Side-chain replacements in a minibinder against a ribonuclease P protein

The starting design is a helical minibinder of 71 residues, modelled against the protein component of ribonuclease P from Rhodospirillaceae. All structures and outcomes described here are computed predictions, and none has been compared with experiment.

Target sequence: MSAPQSQDVPAAGLDRRPVVRLKRRGDFLRVAGARTKWVTPGFILQAAPNPATRGAPANADAATLPAPRLGFTVSRKVGKAVIRNRARRRLRAAADEVFPTVARPGWDYVLIGRRDTKDLDFARLLADMHTALDRLASGGGRGGRGGGGRRHGTRRPSS

Starting design: SIEEDIAFVKLLFDYAMDYFEKELKETGMSPEEIAERAKQDILGVLRKNGLANERNVKVLNDLMDAFLAEQ

This is the structural model for those sequences.
């Protein structure tokens, strides 16, 4: 029983954590408005801080942050509702495998279906989703947009 | 660029209209009321991004008009 704190958060990092669904148009539009995204052939991933983290210390422990939240949407250009629902289900299946262990607490995400979402190889969706989450978390390798606001080496004033 | 801004307006429009059918079924609101609420939500995001200029608002209005004409 004496646990070892397994050295930390990693023990918890190996566990799947809950991912809350975003469901409201206003939340999807807020996340889009943060203009932080990574584009892949099978989806676009957008991210923005959860408003509930406003005021949290910059060094807040991940365990004290709210669970990540995730929404799904598919452009009407992709097709009729049956086709869009298929794309949405494929993204949800991939996200169920990836997000619980990779998504950052305190963040909101939106996965946007694209024309190829319904047919792209599922292993490729998984791999691209891991990459997208890693890139947005690091802030260094932005794809498709200058979101995140770091990679730049921006320094903050030290007091 | 202007092209990137217009693409952003189109993206927001696509997001908002993805919920059109769901709202019709779940809320009982008229198509026109749903569209007006979606337009106001999009305008709010455009304003927060400094993009609610005459051109972008015209693009949004044209997209909305075309969408409603197809309903």

Helix 1 of the binder supplies most of the interface. Its F8 lies against target A32, G33 and R35, L12 meets target L29, and Y15 and Y19 both touch target F28. Its acidic residues face polar and basic parts of the target: D14 reaches S75, D18 reaches T73 and R88, E21 pairs with R76, and E23 with R25. From helix 2, A38 and D41 meet target R25, V45 rests on target L29, and N49 hydrogen-bonds to the backbone of target G33. Helix 3 contributes F67, against target R76.

Each trial makes a replacement in the parent sequence, meaning the best design up to that point.

Trial 1. F8E puts a carboxylate in place of the helix 1 ring that lies against target A32, G33 and R35. On this prediction, F8E would make binding weaker, and the parent sequence stands. The variant cannot be placed on the target with confidence, so its contacts are unknown. Despite the nearby arginine, a negative charge may be poorly accommodated beside the alanine and glycine.

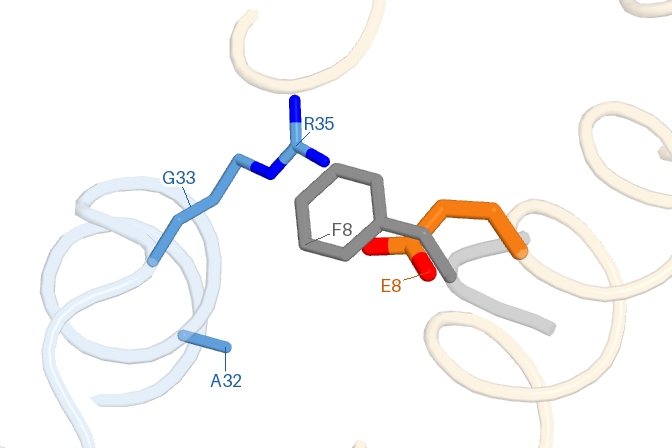
F8E with target A32, G33 and R35, showing the old side chain in gray, the new one in orange and target residues in blue. Dashes in these pictures mark polar contacts in a single prediction; the text counts only contacts that most of the models share.

Trial 2. D5E lengthens an acidic side chain early in helix 1, where the aspartate only grazes target R35. If D5E is tested, it is expected to come out about level with the parent sequence, so D5 stays. The glutamate finds no consistent partner on the target, which suggests that extra reach is of little use here.

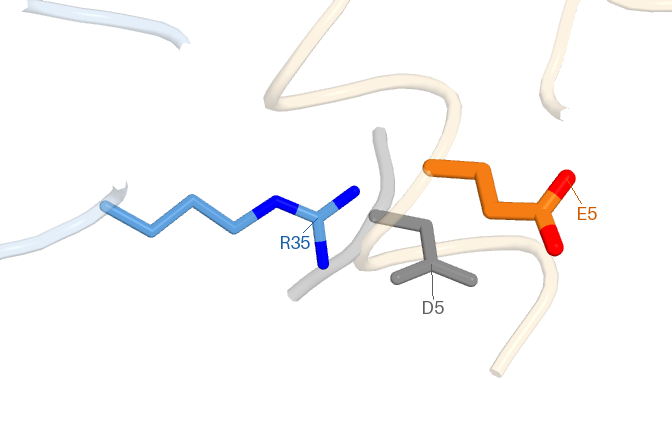
D5E, shown with target R35.

Trial 3. L11E exchanges a helix 1 leucine, in marginal contact with target Q46, for glutamate. Versus the parent sequence, the L11E variant is predicted to be much the stronger binder, and it is carried forward. The glutamate also only brushes Q46, so the contacts do not explain the gain. One possibility is that an acid suits the edge of this strongly basic protein better than a poorly buried leucine does.

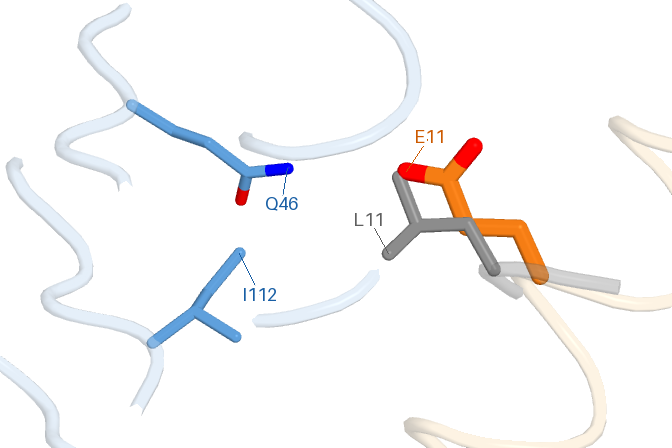
L11E, shown with target Q46 and I112.

Trial 4. D41S substitutes a small, neutral side chain for the helix 2 aspartate that forms a salt bridge with target R25. Versus the parent sequence, D41S is modelled to bind worse and is set aside. Serine makes only glancing contact with target R25 and L29. The lost charge pair is the likely cost, since a hydroxyl cannot offset the arginine's positive charge.

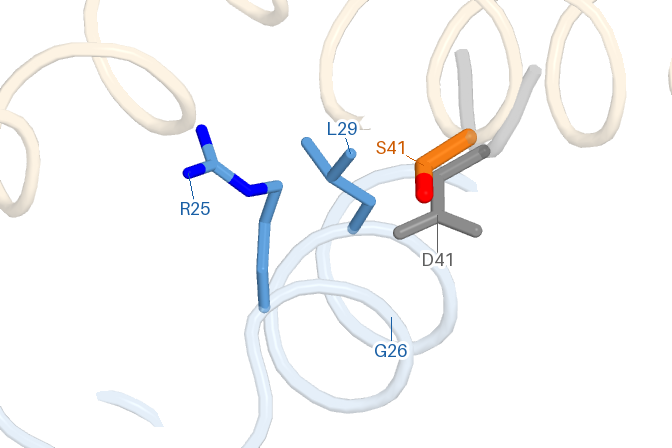
D41S, shown with target R25, G26 and L29.

Trial 5. D14Y introduces an aromatic ring on helix 1, where the aspartate of the parent sequence lightly touches target S75 and K77. Given D14Y, the model would expect diminished binding, and D14 is retained. The tyrosine settles against no target residue. Even a loosely held carboxylate probably benefits from the nearby lysine, an attraction that the ring gives up.

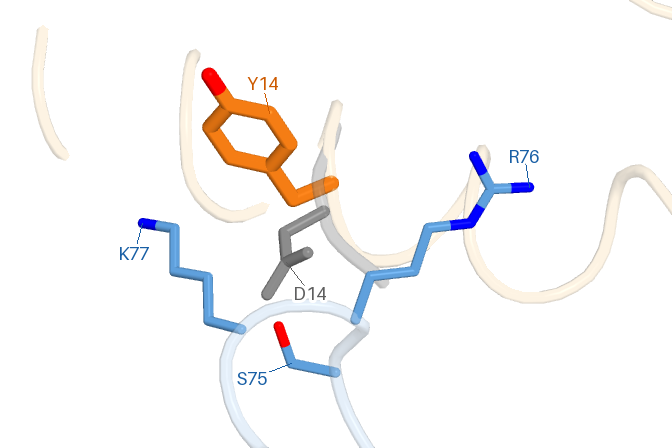
D14Y, shown with target S75, R76 and K77.

Trial 6. F8Y adds a hydroxyl to the ring that now rests on target G33 and R35. The computed result for F8Y is much weaker binding, and the parent sequence is unchanged. Tyrosine keeps both contacts, but binder N49 loses its hydrogen bond to the G33 backbone. The hydroxyl may crowd the site where the two binder helices converge on this glycine.

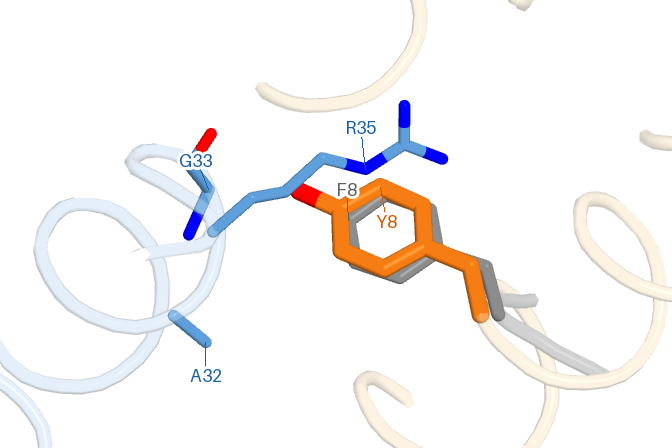
F8Y, shown with target A32, G33 and R35.

Trial 7. Y19F removes the hydroxyl from a helix 1 tyrosine that lies against target F28. On this prediction, Y19F would make binding stronger, and the parent sequence becomes L11E+Y19F. The phenylalanine keeps its contact with F28 and also meets target R24 and R25. Without a polar tip to satisfy, the ring can probably settle more closely among these residues.

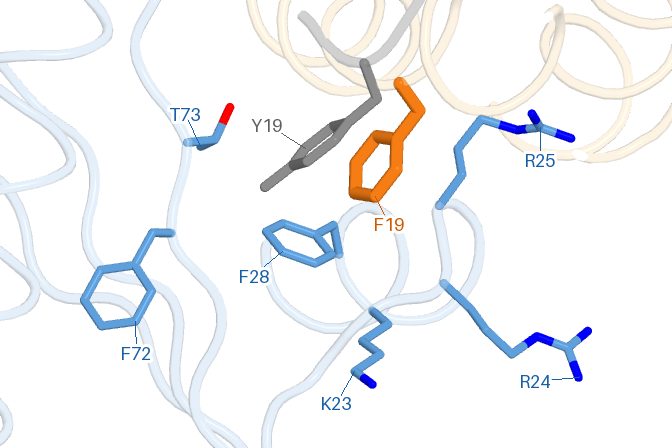
Y19F, shown with target K23, R24, R25, F28, F72 and T73.

Trial 8. D41I places a branched hydrocarbon where aspartate pairs with target R25. If D41I is tested, it is expected to fall far behind the parent sequence, so it is not kept. Isoleucine lies against target L29, and the surrounding contacts shift. Binder L12 leaves L29, binder A16 leaves R25, binder Y15 gains target F28 and L29, and the hydrogen bond of binder D18 moves from target T73 to S75. Taken with D41S, this suggests that the charge matters and that added nonpolar contact does not repay its loss.

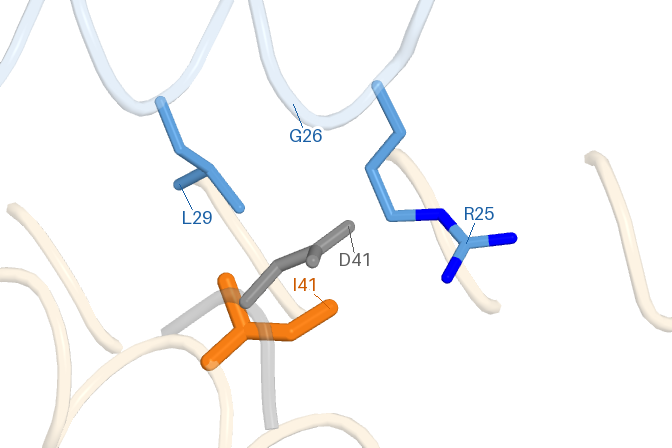
D41I, shown with target R25, G26 and L29.

Trial 9. F8N replaces the ring, which in this parent sequence touches target R35, with a small amide. Versus the parent sequence, the F8N variant is predicted to be about as good a binder, and F8 remains. Asparagine holds no lasting target contact. Elsewhere, binder Y15 gains target L29, and binder D18 trades its hydrogen bond to target T73 for a salt bridge with R76. Binder A16 and F19 lose target R25 and R24, respectively. The ring thus appears dispensable, at least in this background, and the earlier penalties may reflect what glutamate and tyrosine introduce.

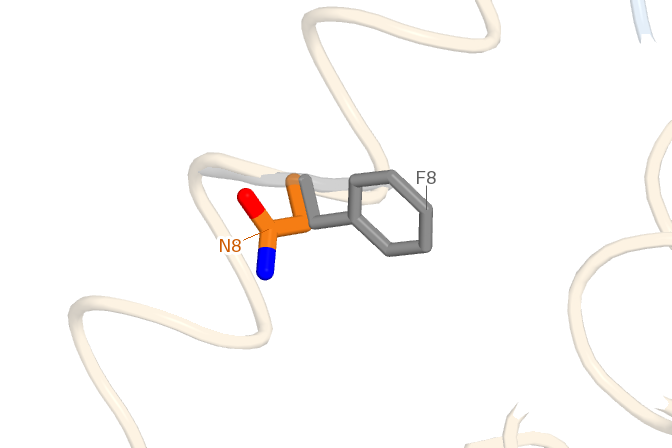
F8N, with the old binder laid onto the new pose and no target residue near enough to be drawn.

Trial 10. F19K puts a flexible, positively charged side chain in place of the ring lying against target R24, R25 and F28. Versus the parent sequence, F19K is computed to bind far worse and is dropped. The binder adopts a different pose, in which the lysine forms a salt bridge with target D116. Loss of the ring and repulsion from the arginines plausibly combine to disfavor the original arrangement.

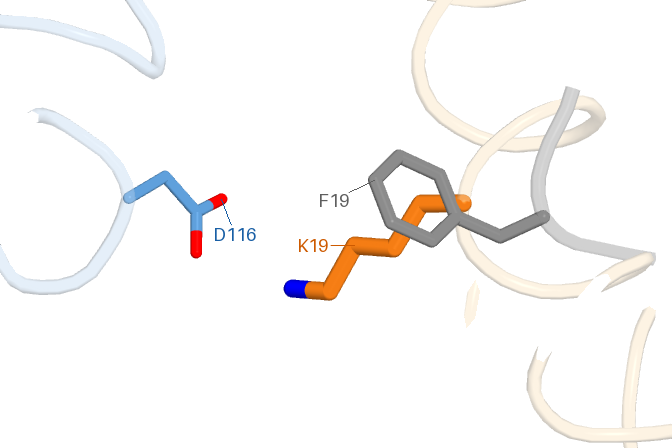
F19K and target D116, with the old binder laid onto the new pose.

Trial 11. E11P installs proline in helix 1, where the glutamate now hydrogen-bonds to target Q46. Given E11P, the model would expect greatly diminished binding, so E11 stays. Proline has no stable target partner. Binder Y15 gains target F28, but binder A16 loses target L29 and binder N49 loses its bond to target G33. Besides removing the carboxylate, proline lacks a backbone amide hydrogen and probably distorts the main binding helix.

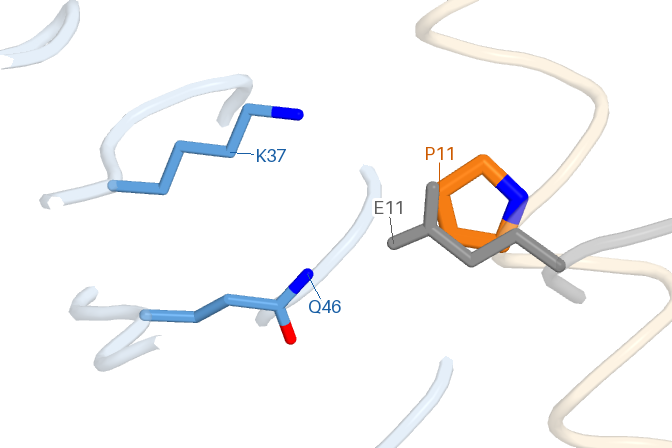
E11P, shown with target K37 and Q46.

Trial 12. V45Y enlarges the helix 2 side chain that rests on target L29. The computed result for V45Y is much weaker binding, and valine is retained. Tyrosine touches target L29 and G33 and hydrogen-bonds to the G33 backbone, while binder N49 loses its own bond there and binder A16 parts from L29. The bulky ring seems to make its contacts at its neighbors' expense.

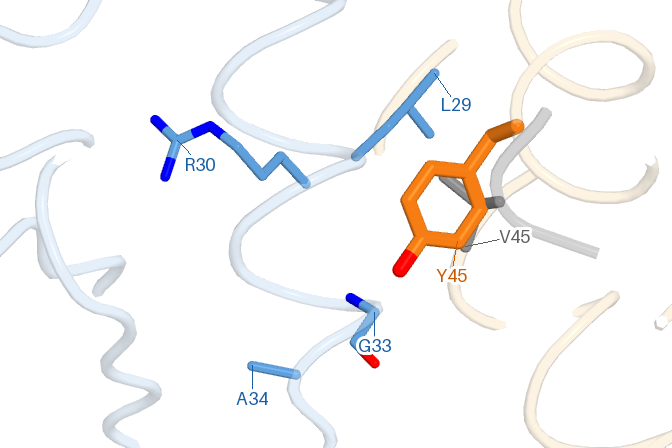
V45Y, shown with target L29, R30, G33 and A34.

Trial 13. Y15F removes the hydroxyl from a helix 1 tyrosine that contacts target A32, Q46 and I112 and hydrogen-bonds to Q46. On this prediction, Y15F would make binding essentially no different, and it is not adopted. Phenylalanine keeps the same neighbors without the hydrogen bond. That bond evidently contributes little in the model, perhaps because water serves these polar groups about as well.

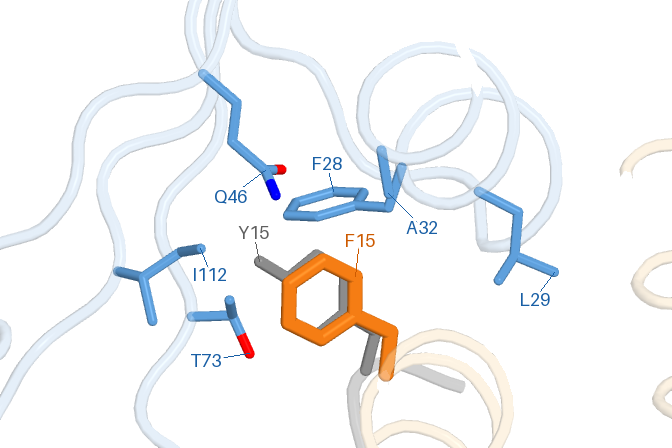
Y15F, shown with target F28, L29, A32, Q46, T73 and I112.

Trial 14. V45D exchanges the valine against target L29 for an acid of similar size. If V45D is tested, it is expected to come out far behind the parent sequence, which therefore stands. No reliable pose emerges from which to read contacts. A reasonable inference is that pressing a carboxylate against leucine strips it of water without offering a compensating charge.

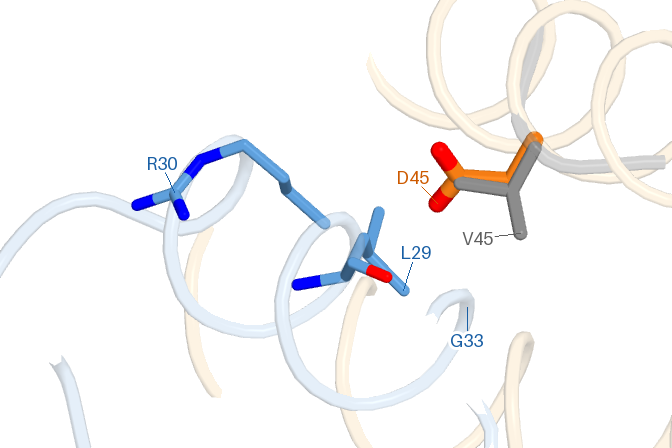
V45D and target L29, R30 and G33, with the variant laid onto the earlier design's pose.

Trial 15. Y15I substitutes a shorter, branched side chain for the tyrosine that reaches target A32, Q46 and I112. Versus the parent sequence, the Y15I variant is predicted to be by far the stronger binder, and it is carried forward. Isoleucine sits against target F28 and L29 instead, and binder E11 gains a salt bridge with target K37. Since Y15F changes little, shape probably matters more than loss of the hydroxyl. A compact side chain may fit this nonpolar patch better and leave room for the charge pair.

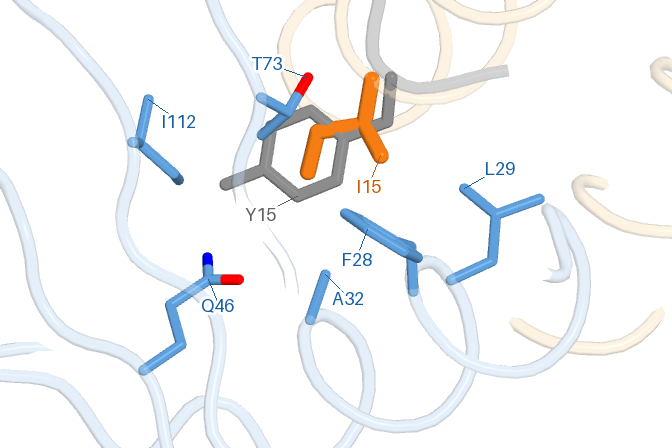
Y15I, shown with target F28, L29, A32, Q46, T73 and I112.

Trial 16. S1H alters the binder's first residue, whose backbone hydrogen-bonds to target S158. Versus the parent sequence, S1H is modelled to bind about equally well, and serine stays. Histidine makes no persistent contact with the target. A bond between two chain ends, both probably mobile, may be worth little.

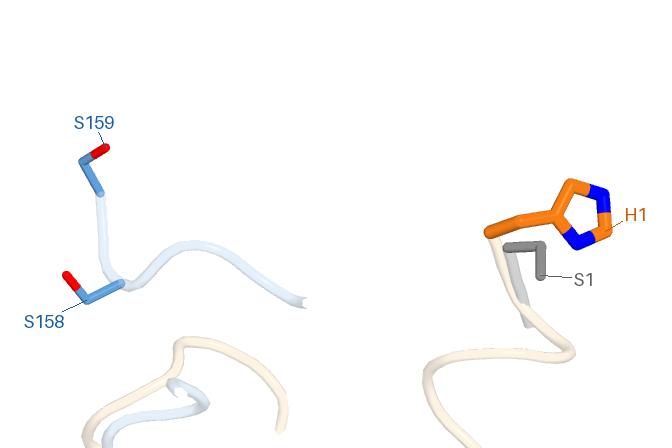
S1H, shown with target S158 and S159.

Trial 17. L51P places proline in a binder loop, where leucine touches target P157. Given L51P, the model would expect largely unaltered binding, and the parent sequence is kept. Proline has no regular target contact, while binder N49 gains close packing against target G33. The loop presumably accepts proline more readily than a helix does, and the lost contact appears minor or compensated.

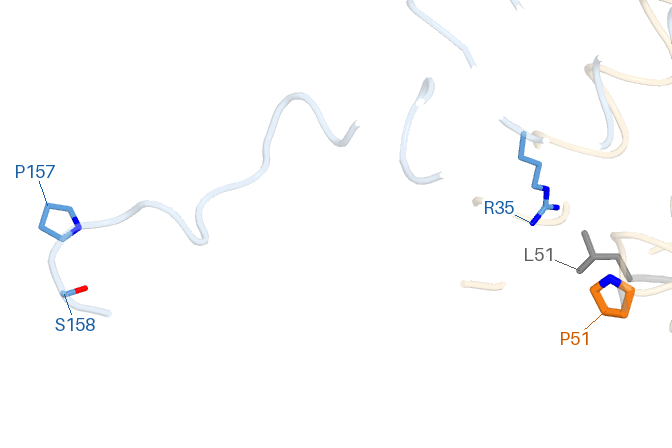
L51P, shown with target R35, P157 and S158.

The best design in the series is L11E+Y15I+Y19F. It is predicted to bind far better than the starting design, and its interface is modelled with confidence.

Final design: SIEEDIAFVKELFDIAMDFFEKELKETGMSPEEIAERAKQDILGVLRKNGLANERNVKVLNDLMDAFLAEQ

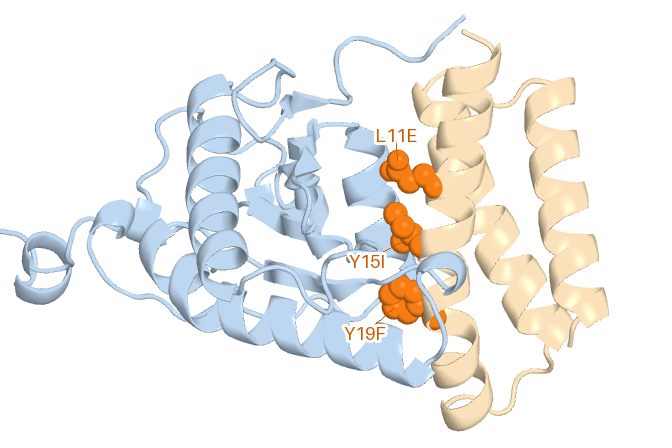
The final complex, with the target in pale blue, the binder in pale orange and the side chains that differ from the start as orange spheres.

Against this target, the predictions favor a compact nonpolar center over target F28 and L29, supplied by binder L12, I15, A16, F19, I42 and V45. Position 15 does better with isoleucine than with either aromatic residue examined, position 19 with phenylalanine than with tyrosine or lysine, and position 45 with valine than with a large ring or an acid.

Around that center they favor acidic side chains facing the target's basic and polar residues. Binder E11 meets target K37 and Q46, binder D14 meets target S75 and K77, and binder D41 pairs with target R25. Binder D18 and E23 also form salt bridges, and binder N49 bonds to the backbone of target G33, although no trial varies these positions.

The predictions disfavor removing the acid at binder position 14 or 41, placing proline at 11 or a positive charge at 19, and putting glutamate or tyrosine at 8, where asparagine is tolerated. The replacements tried at positions 1, 5 and 51 make little predicted difference, which suggests that this periphery matters less than a well-fitted nonpolar center and its acidic rim.